Designing a minibinder for a Prolixibacteraceae phosphatase

The target was the DSP-PTPase phosphatase fused to NAD+ kinase domain-containing protein from Prolixibacteraceae, possibly just one domain of it.

Target sequence: MKTFTLLLFSYVILLFNAPFAYASTLQKKGVPEIEELDIAPNLYKSDNMFFSGQPNLETFEWLKEQGVDLVINLRTDDENEDFAEEAFNEEEMVAKLKMKYISLPVAGYDGYTPENLEKFAEALDGKYKKVLIHCGSAGRVTYFMMAYLVEYKGYKLADAIAFGEQIKFSFPLEYLLKDEVDWKLK

Starting minibinder: RRERRRRERRWLRELYEEARRDYPDDPEAQAFLRDNVGPNLDSEDFANNYHDVSAQLIFYLEALKRARRR

The two are predicted to dock like this:
Amino acid sequence: MKTFTLLLFSYVILLFNAPFAYASTLQKKGVPEIEELDIAPNLYKSDNMFFSGQPNLETFEWLKEQGVDLVINLRTDDENEDFAEEAFNEEEMVAKLKMKYISLPVAGYDGYTPENLEKFAEALDGKYKKVLIHCGSAGRVTYFMMAYLVEYKGYKLADAIAFGEQIKFSFPLEYLLKDEVDWKLK
Amino acid sequence: RRERRRRERRWLRELYEEARRDYPDDPEAQAFLRDNVGPNLDSEDFANNYHDVSAQLIFYLEALKRARRR
Repeated sequence: MKTFTLLLFSYVILLFNAPFAYASTLQKKGVPEIEELDIAPNLYKSDNMFFSGQPNLETFEWLKEQGVDLVINLRTDDENEDFAEEAFNEEEMVAKLKMKYISLPVAGYDGYTPENLEKFAEALDGKYKKVLIHCGSAGRVTYFMMAYLVEYKGYKLADAIAFGEQIKFSFPLEYLLKDEVDWKLK
Repeated sequence: RRERRRRERRWLRELYEEARRDYPDDPEAQAFLRDNVGPNLDSEDFANNYHDVSAQLIFYLEALKRARRR
């Protein structure tokens, strides 16, 4: 069966306009500052959080030395299997380095769902000092962080976009949207 | 694995080419496609980039379609 851009995929992206009173209590925050690090491709740092594409072994070891104690991997099972054949089993290596590991697969646009965002937020609500969140090239991380900042941390959409533009968000989504974007079609 | 990557690359290329044809007079759409999707179609990093690029393209196209419908 051919894949069509129209209907084959169900995902939900909600522009959160909160018409109720609790939206008026959302805390206004400035844009979190991001530093790009040169030690690995697509590696970024903001406060106690790191964002990246696929780390190699040296990068995982460096992150451990920086105090990272949680890894959240957004890559699919197929992607992780491919990487294990080409390099190493990431879950086993993270365990050897004594970091916690959470697998939260996001399969392209189909994985951008409120349910996965909730799981992402729950993982970040856990107890740890520093976290790495990664995928293949930091794109999925960027979108999930933007949505997390708006939905769970009270940021304005414009500020979350400014945050995302420091990583991998590369087009002016707000200029294109006049209505809510429905990420889940069925 | 090799068959999956071939199917993914073919699917993304077909979607990319369709999008280029669907918005011939939209310079921002053409720039987006040229700068963010086209370079990945034959990249050595395709396996790392596929899920990110495909999602980004789909989100962009959905946003364009909704903007045109108002």

All structures and mutation effects were computed, not measured in experiments.

Round 1. K65L replaced a lysine in binder helix 3 that had no steady target contact. The mutation was predicted to be strongly deleterious, and the starting sequence remained the working design. No reliable binding pose emerged, which the contacts did not explain.

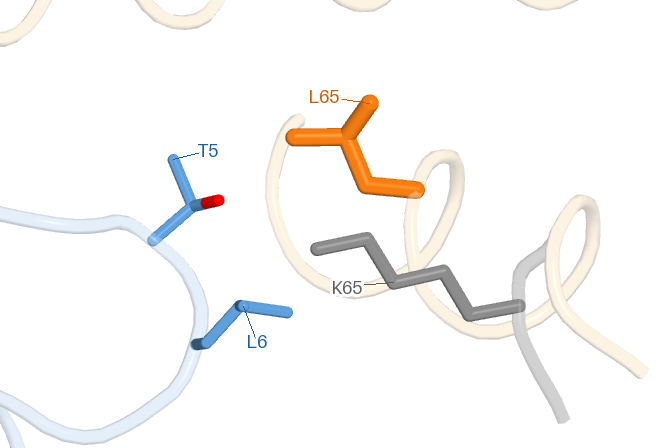
K65L overlaid on the earlier pose with target Thr5 and Leu6 (old side chain gray, new orange, target blue). Each close-up shows one of several predicted models, with close polar atoms joined by dashes; the text follows the consensus of the predictions, so the two can differ.

Round 2. I58Q+A63Y changed two helix 3 residues that rested on target Tyr109 and Leu176, respectively. The pair was predicted to be beneficial and became the working design. The pose shifted: Gln58 stayed against Tyr109, while Tyr63 reached target Tyr175 and Lys178. The larger ring may have buried more surface, but neither mutation was tested alone.

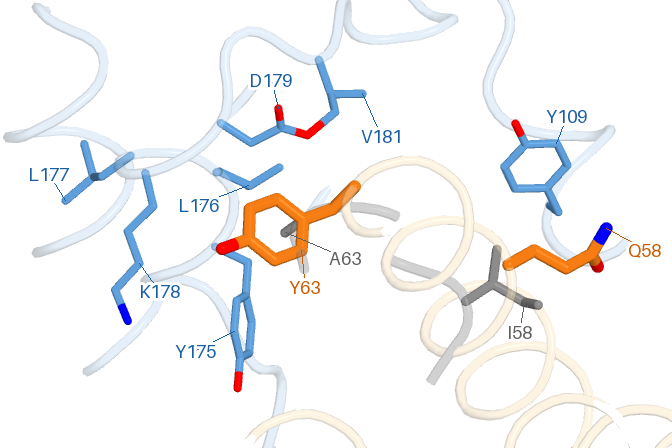
I58Q+A63Y with target residues including Tyr109, Tyr175 and Lys178.

Round 3. H51Q altered a helix 3 histidine that touched target Thr76, Glu79, Ala107 and Arg140 and hydrogen-bonded to the Gly108 backbone. Predicted to be beneficial, it was carried forward. Gln51 kept the hydrogen bond and the packing on Glu79 and Arg140. A flexible amide perhaps fitted this polar site more easily than a ring.

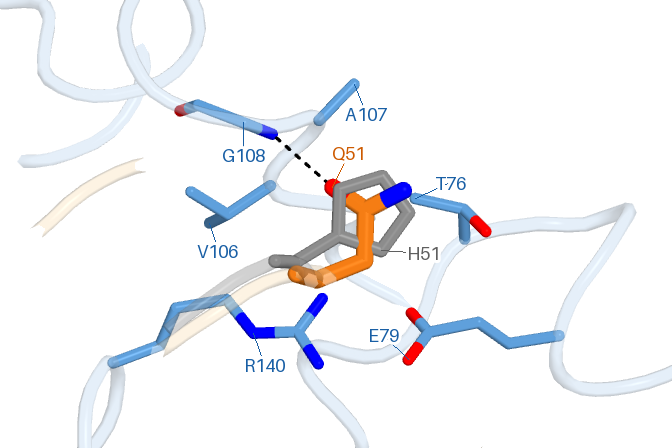
H51Q with target residues including Glu79, Gly108 and Arg140.

Round 4. A55D+Y60T replaced an alanine lying against target Gly108 and Tyr112 and a tyrosine against Tyr175. The prediction was strongly deleterious. Asp55 hydrogen-bonded to Gly108 and Tyr112, but binder Gln51 lost its Gly108 bond, and Thr60 only grazed target Phe171 and Pro172. Burying a charge or losing a ring could have outweighed the new bonds.

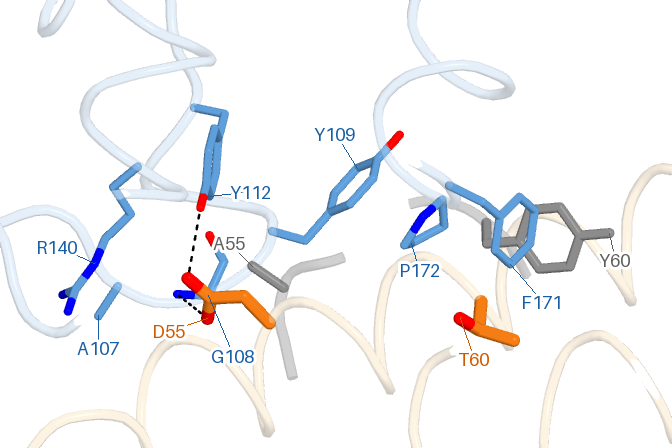
A55D+Y60T with target residues including Gly108, Tyr112 and Phe171.

Round 5. E28K+D52Y+A55Y+Y63E changed Ala55, Tyr63 (by then barely reaching target Tyr175) and two acidic residues. Glu28, in helix 2, paired with target Lys178. Asp52 bound the backbone of target Ser137, Gly139 and Arg140 and formed a salt bridge with Arg140. The set was predicted to be highly deleterious. No dependable pose was found, possibly because tyrosines could not fit at 52 and 55.

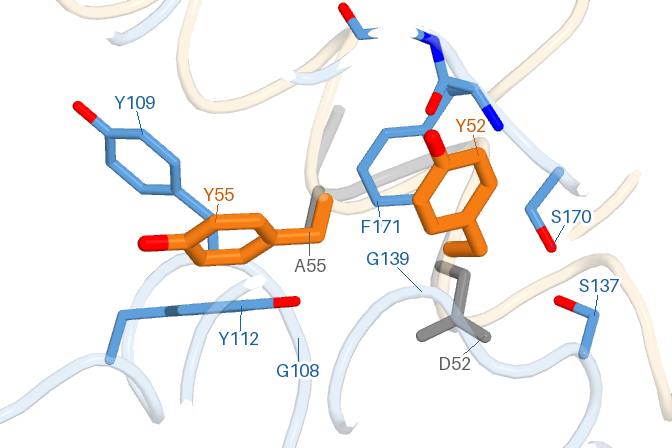
D52Y and A55Y overlaid on the earlier pose, with target residues including Tyr112, Ser137 and Gly139.

Round 6. A47L+D52E+F59A+E62I involved Asp52, Ala47 (backbone bonded to target Arg75), Phe59 (on target Tyr109, Tyr112 and Leu176) and Glu62 (on Tyr109). A strongly deleterious effect was predicted, with no credible pose. Lengthening the acid at 52 and removing hydrophobic bulk at 59 were both plausible causes.

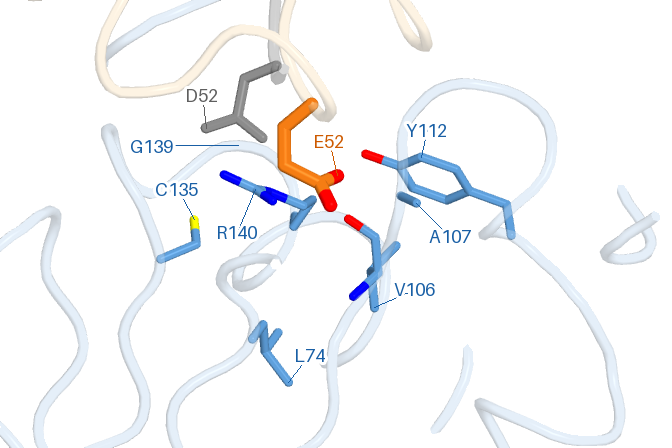
D52E overlaid on the earlier pose, with target residues including Cys135, Gly139 and Arg140.

Round 7. E28L+N48Y+D52E+A55V again changed Glu28, Asp52 and Ala55, along with Asn48, which hydrogen-bonded to target Arg75 and touched Gly136. This combination was predicted to be severely deleterious. Leu28 and Val55 found target tyrosines, but Tyr48 and Glu52 made only glancing contacts. The hydrogen-bond network at 52 vanished, suggesting that aspartate's length mattered as well as its charge.

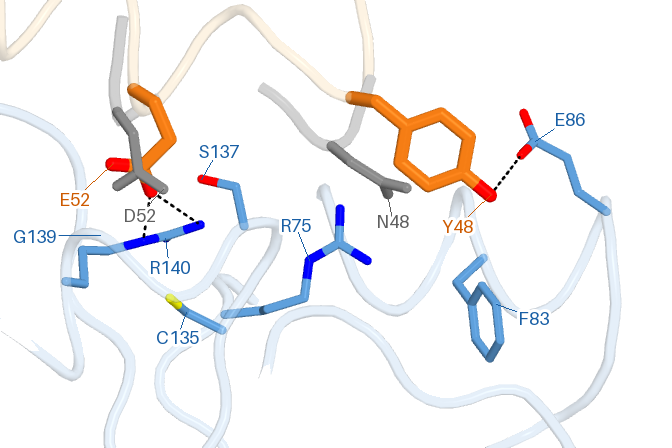
D52E and N48Y with target residues including Arg75, Ser137 and Arg140.

Round 8. Q56D put a negative charge where a helix 3 glutamine lay against target Phe171. It was predicted to be deleterious. Asp56 hydrogen-bonded to target Tyr143, but binder Asp52 lost its bond to the Ser137 backbone and Ala55 left target Tyr112. A carboxylate probably suited these aromatic surroundings poorly.

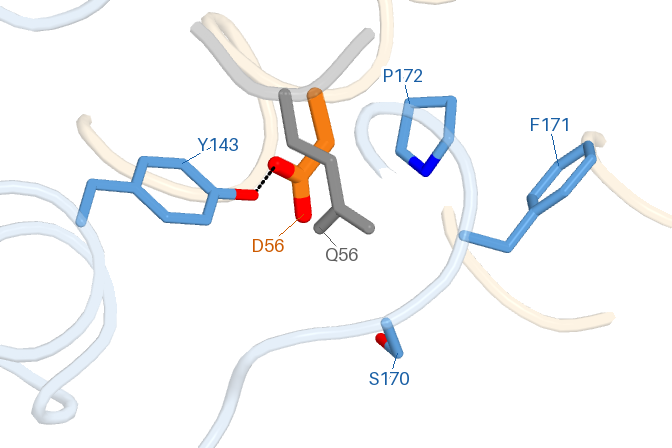
Q56D with target Tyr143, Ser170, Phe171 and Pro172.

Round 9. F46L+Q56I+Q58I+R66Q changed Gln56 (on target Phe171), Gln58 (on Tyr109) and two residues without steady contacts. Together they were predicted to be strongly deleterious. Ile56 met target Pro172 and Ile58 stayed on Tyr109, but binder Asp52 lost two backbone bonds and Ala47 lost target Arg75. Disturbing these anchors may have been costly, though no single mutation could be blamed.

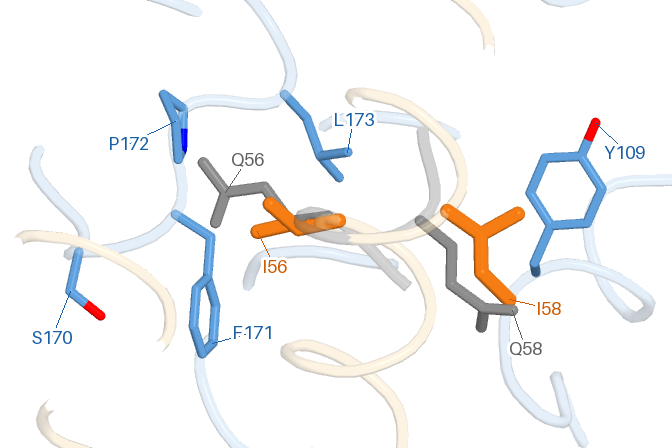
Q56I and Q58I with target residues including Tyr109, Phe171 and Pro172.

Round 10. N48A removed the helix 3 amide that bonded to target Arg75. The predicted effect was deleterious. Ala48 barely reached the target, and binder Ala47 and Asp52 each lost a hydrogen bond. Asn48 therefore seemed to help position its neighbors.

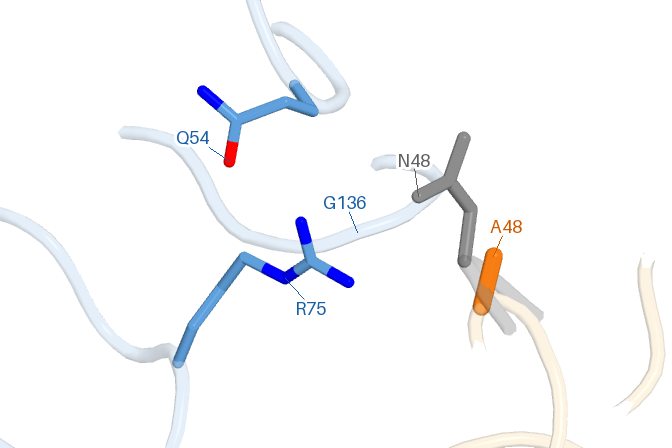
N48A with target Gln54, Arg75 and Gly136.

Round 11. Q56F placed a ring where glutamine touched target Phe171. It was predicted to be neutral and was not kept. Phe56 packed widely, including against target Tyr112, Tyr143, Phe171 and Leu176. The site evidently had room for a ring, but the contacts did not explain the lack of gain.

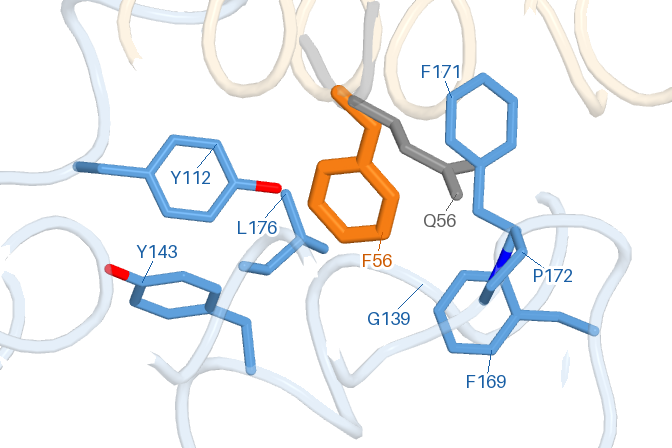
Q56F with target residues including Tyr112, Tyr143 and Phe171.

Round 12. E28K+E62K reversed the charges of glutamates contacting target Lys178 and Tyr109, respectively. The pair came out neutral in the prediction and was set aside. Lys28 had no steady partner, and Lys62 brushed target Tyr109 and Asp182. The lost salt bridge appeared dispensable, though a new one between binder Arg1 and target Asp82 may have compensated.

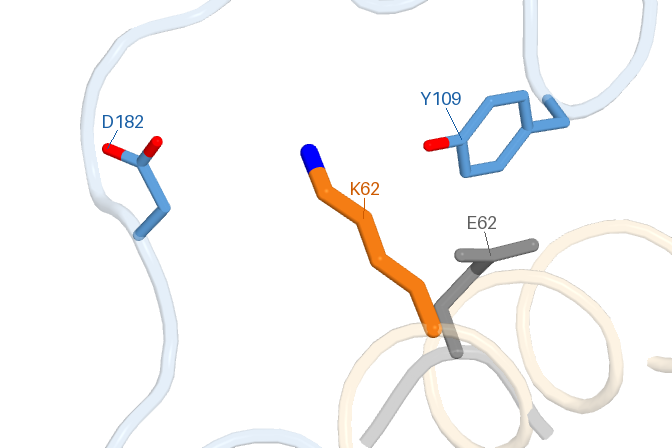
E62K with target Tyr109 and Asp182.

Round 13. R5S replaced a helix 1 arginine paired with target Asp82. With a neutral predicted effect, it left the working design unchanged. Ser5 made no lasting contact. Exposed salt bridges often add little because water competes for both charges, which may have applied here.

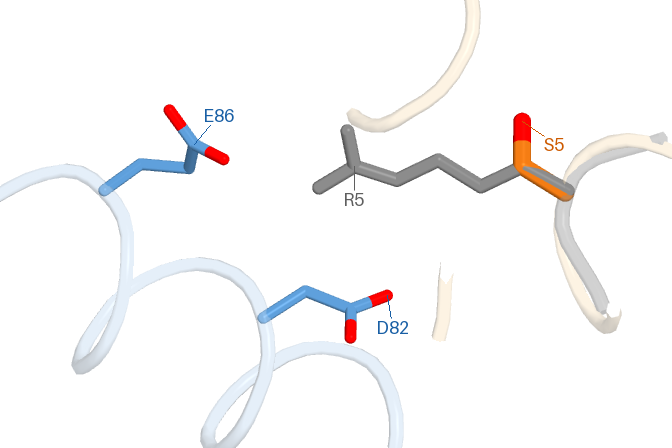
R5S with target Asp82 and Glu86.

Round 14. N49T+F59V+Y60F+R66A changed four helix 3 residues. Asn49 grazed target Ser137, Phe59 lay on Tyr109, Tyr112 and Leu176, Tyr60 touched Tyr175, and Arg66 had no steady partner. The set was predicted to be beneficial and became the working design. Thr49 packed on Ser137, Val59 exchanged Leu176 for target Tyr143 and Phe171, and Phe60 met target Phe171 and Pro172. Binder Tyr63 also reached Phe171. Closer hydrophobic packing was a plausible reason, although individual contributions remained unknown.

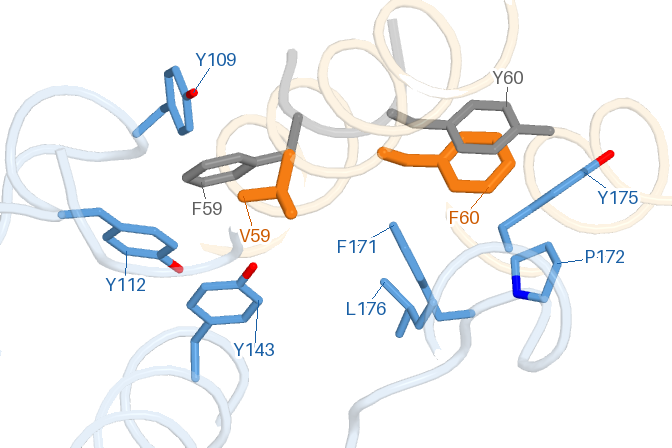
F59V and Y60F with target residues including Tyr143, Phe171 and Pro172.

Round 15. W11F+A19G shrank two helix 1 residues that lacked steady target contacts. The pair was predicted to be neutral and was not adopted. Neither replacement engaged the target, consistent with positions outside the interface.

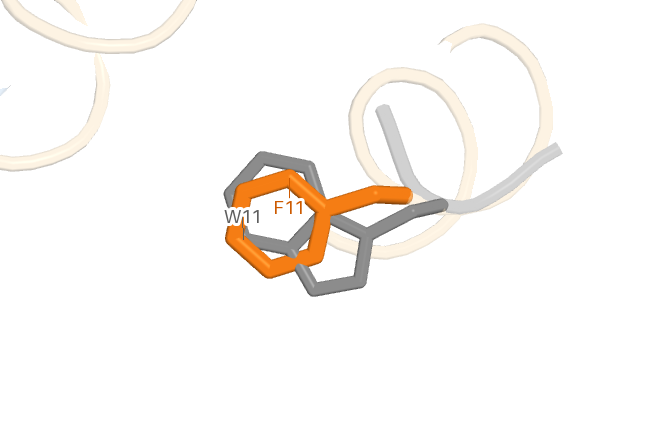
W11F, with no target residue close enough to draw.

The best design came from round 14 and carried N49T+H51Q+I58Q+F59V+Y60F+A63Y+R66A. It was predicted to be far better than the start, with a confidently modelled interface.

Final minibinder: RRERRRRERRWLRELYEEARRDYPDDPEAQAFLRDNVGPNLDSEDFANTYQDVSAQLQVFLEYLKAARRR

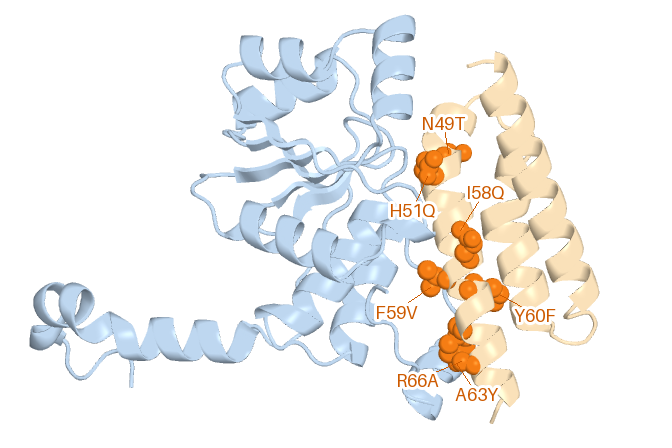
The final complex, with the target pale blue, the binder pale orange and mutated side chains as orange spheres.

Against this target, the predictions favored a helix 3 with precise polar anchors. Binder Asp52 held the target's Ser137 to Arg140 segment, Asn48 bonded to target Arg75, and glutamine outperformed histidine at 51. Further along, the favored design set small Ala55 against target Gly108 and Tyr112, and hydrophobic Val59, Phe60 and Tyr63 around target Phe171. The salt bridges from binder Arg5 and Glu28 seemed less important.

The predictions argued against truncating Asn48, placing aspartate at 56, or substituting leucine for Lys65 despite its lack of contacts. Every variant that replaced Asp52 or enlarged Ala55 also fared far worse, although each carried other mutations. Extra contacts alone did not guarantee stronger predicted binding.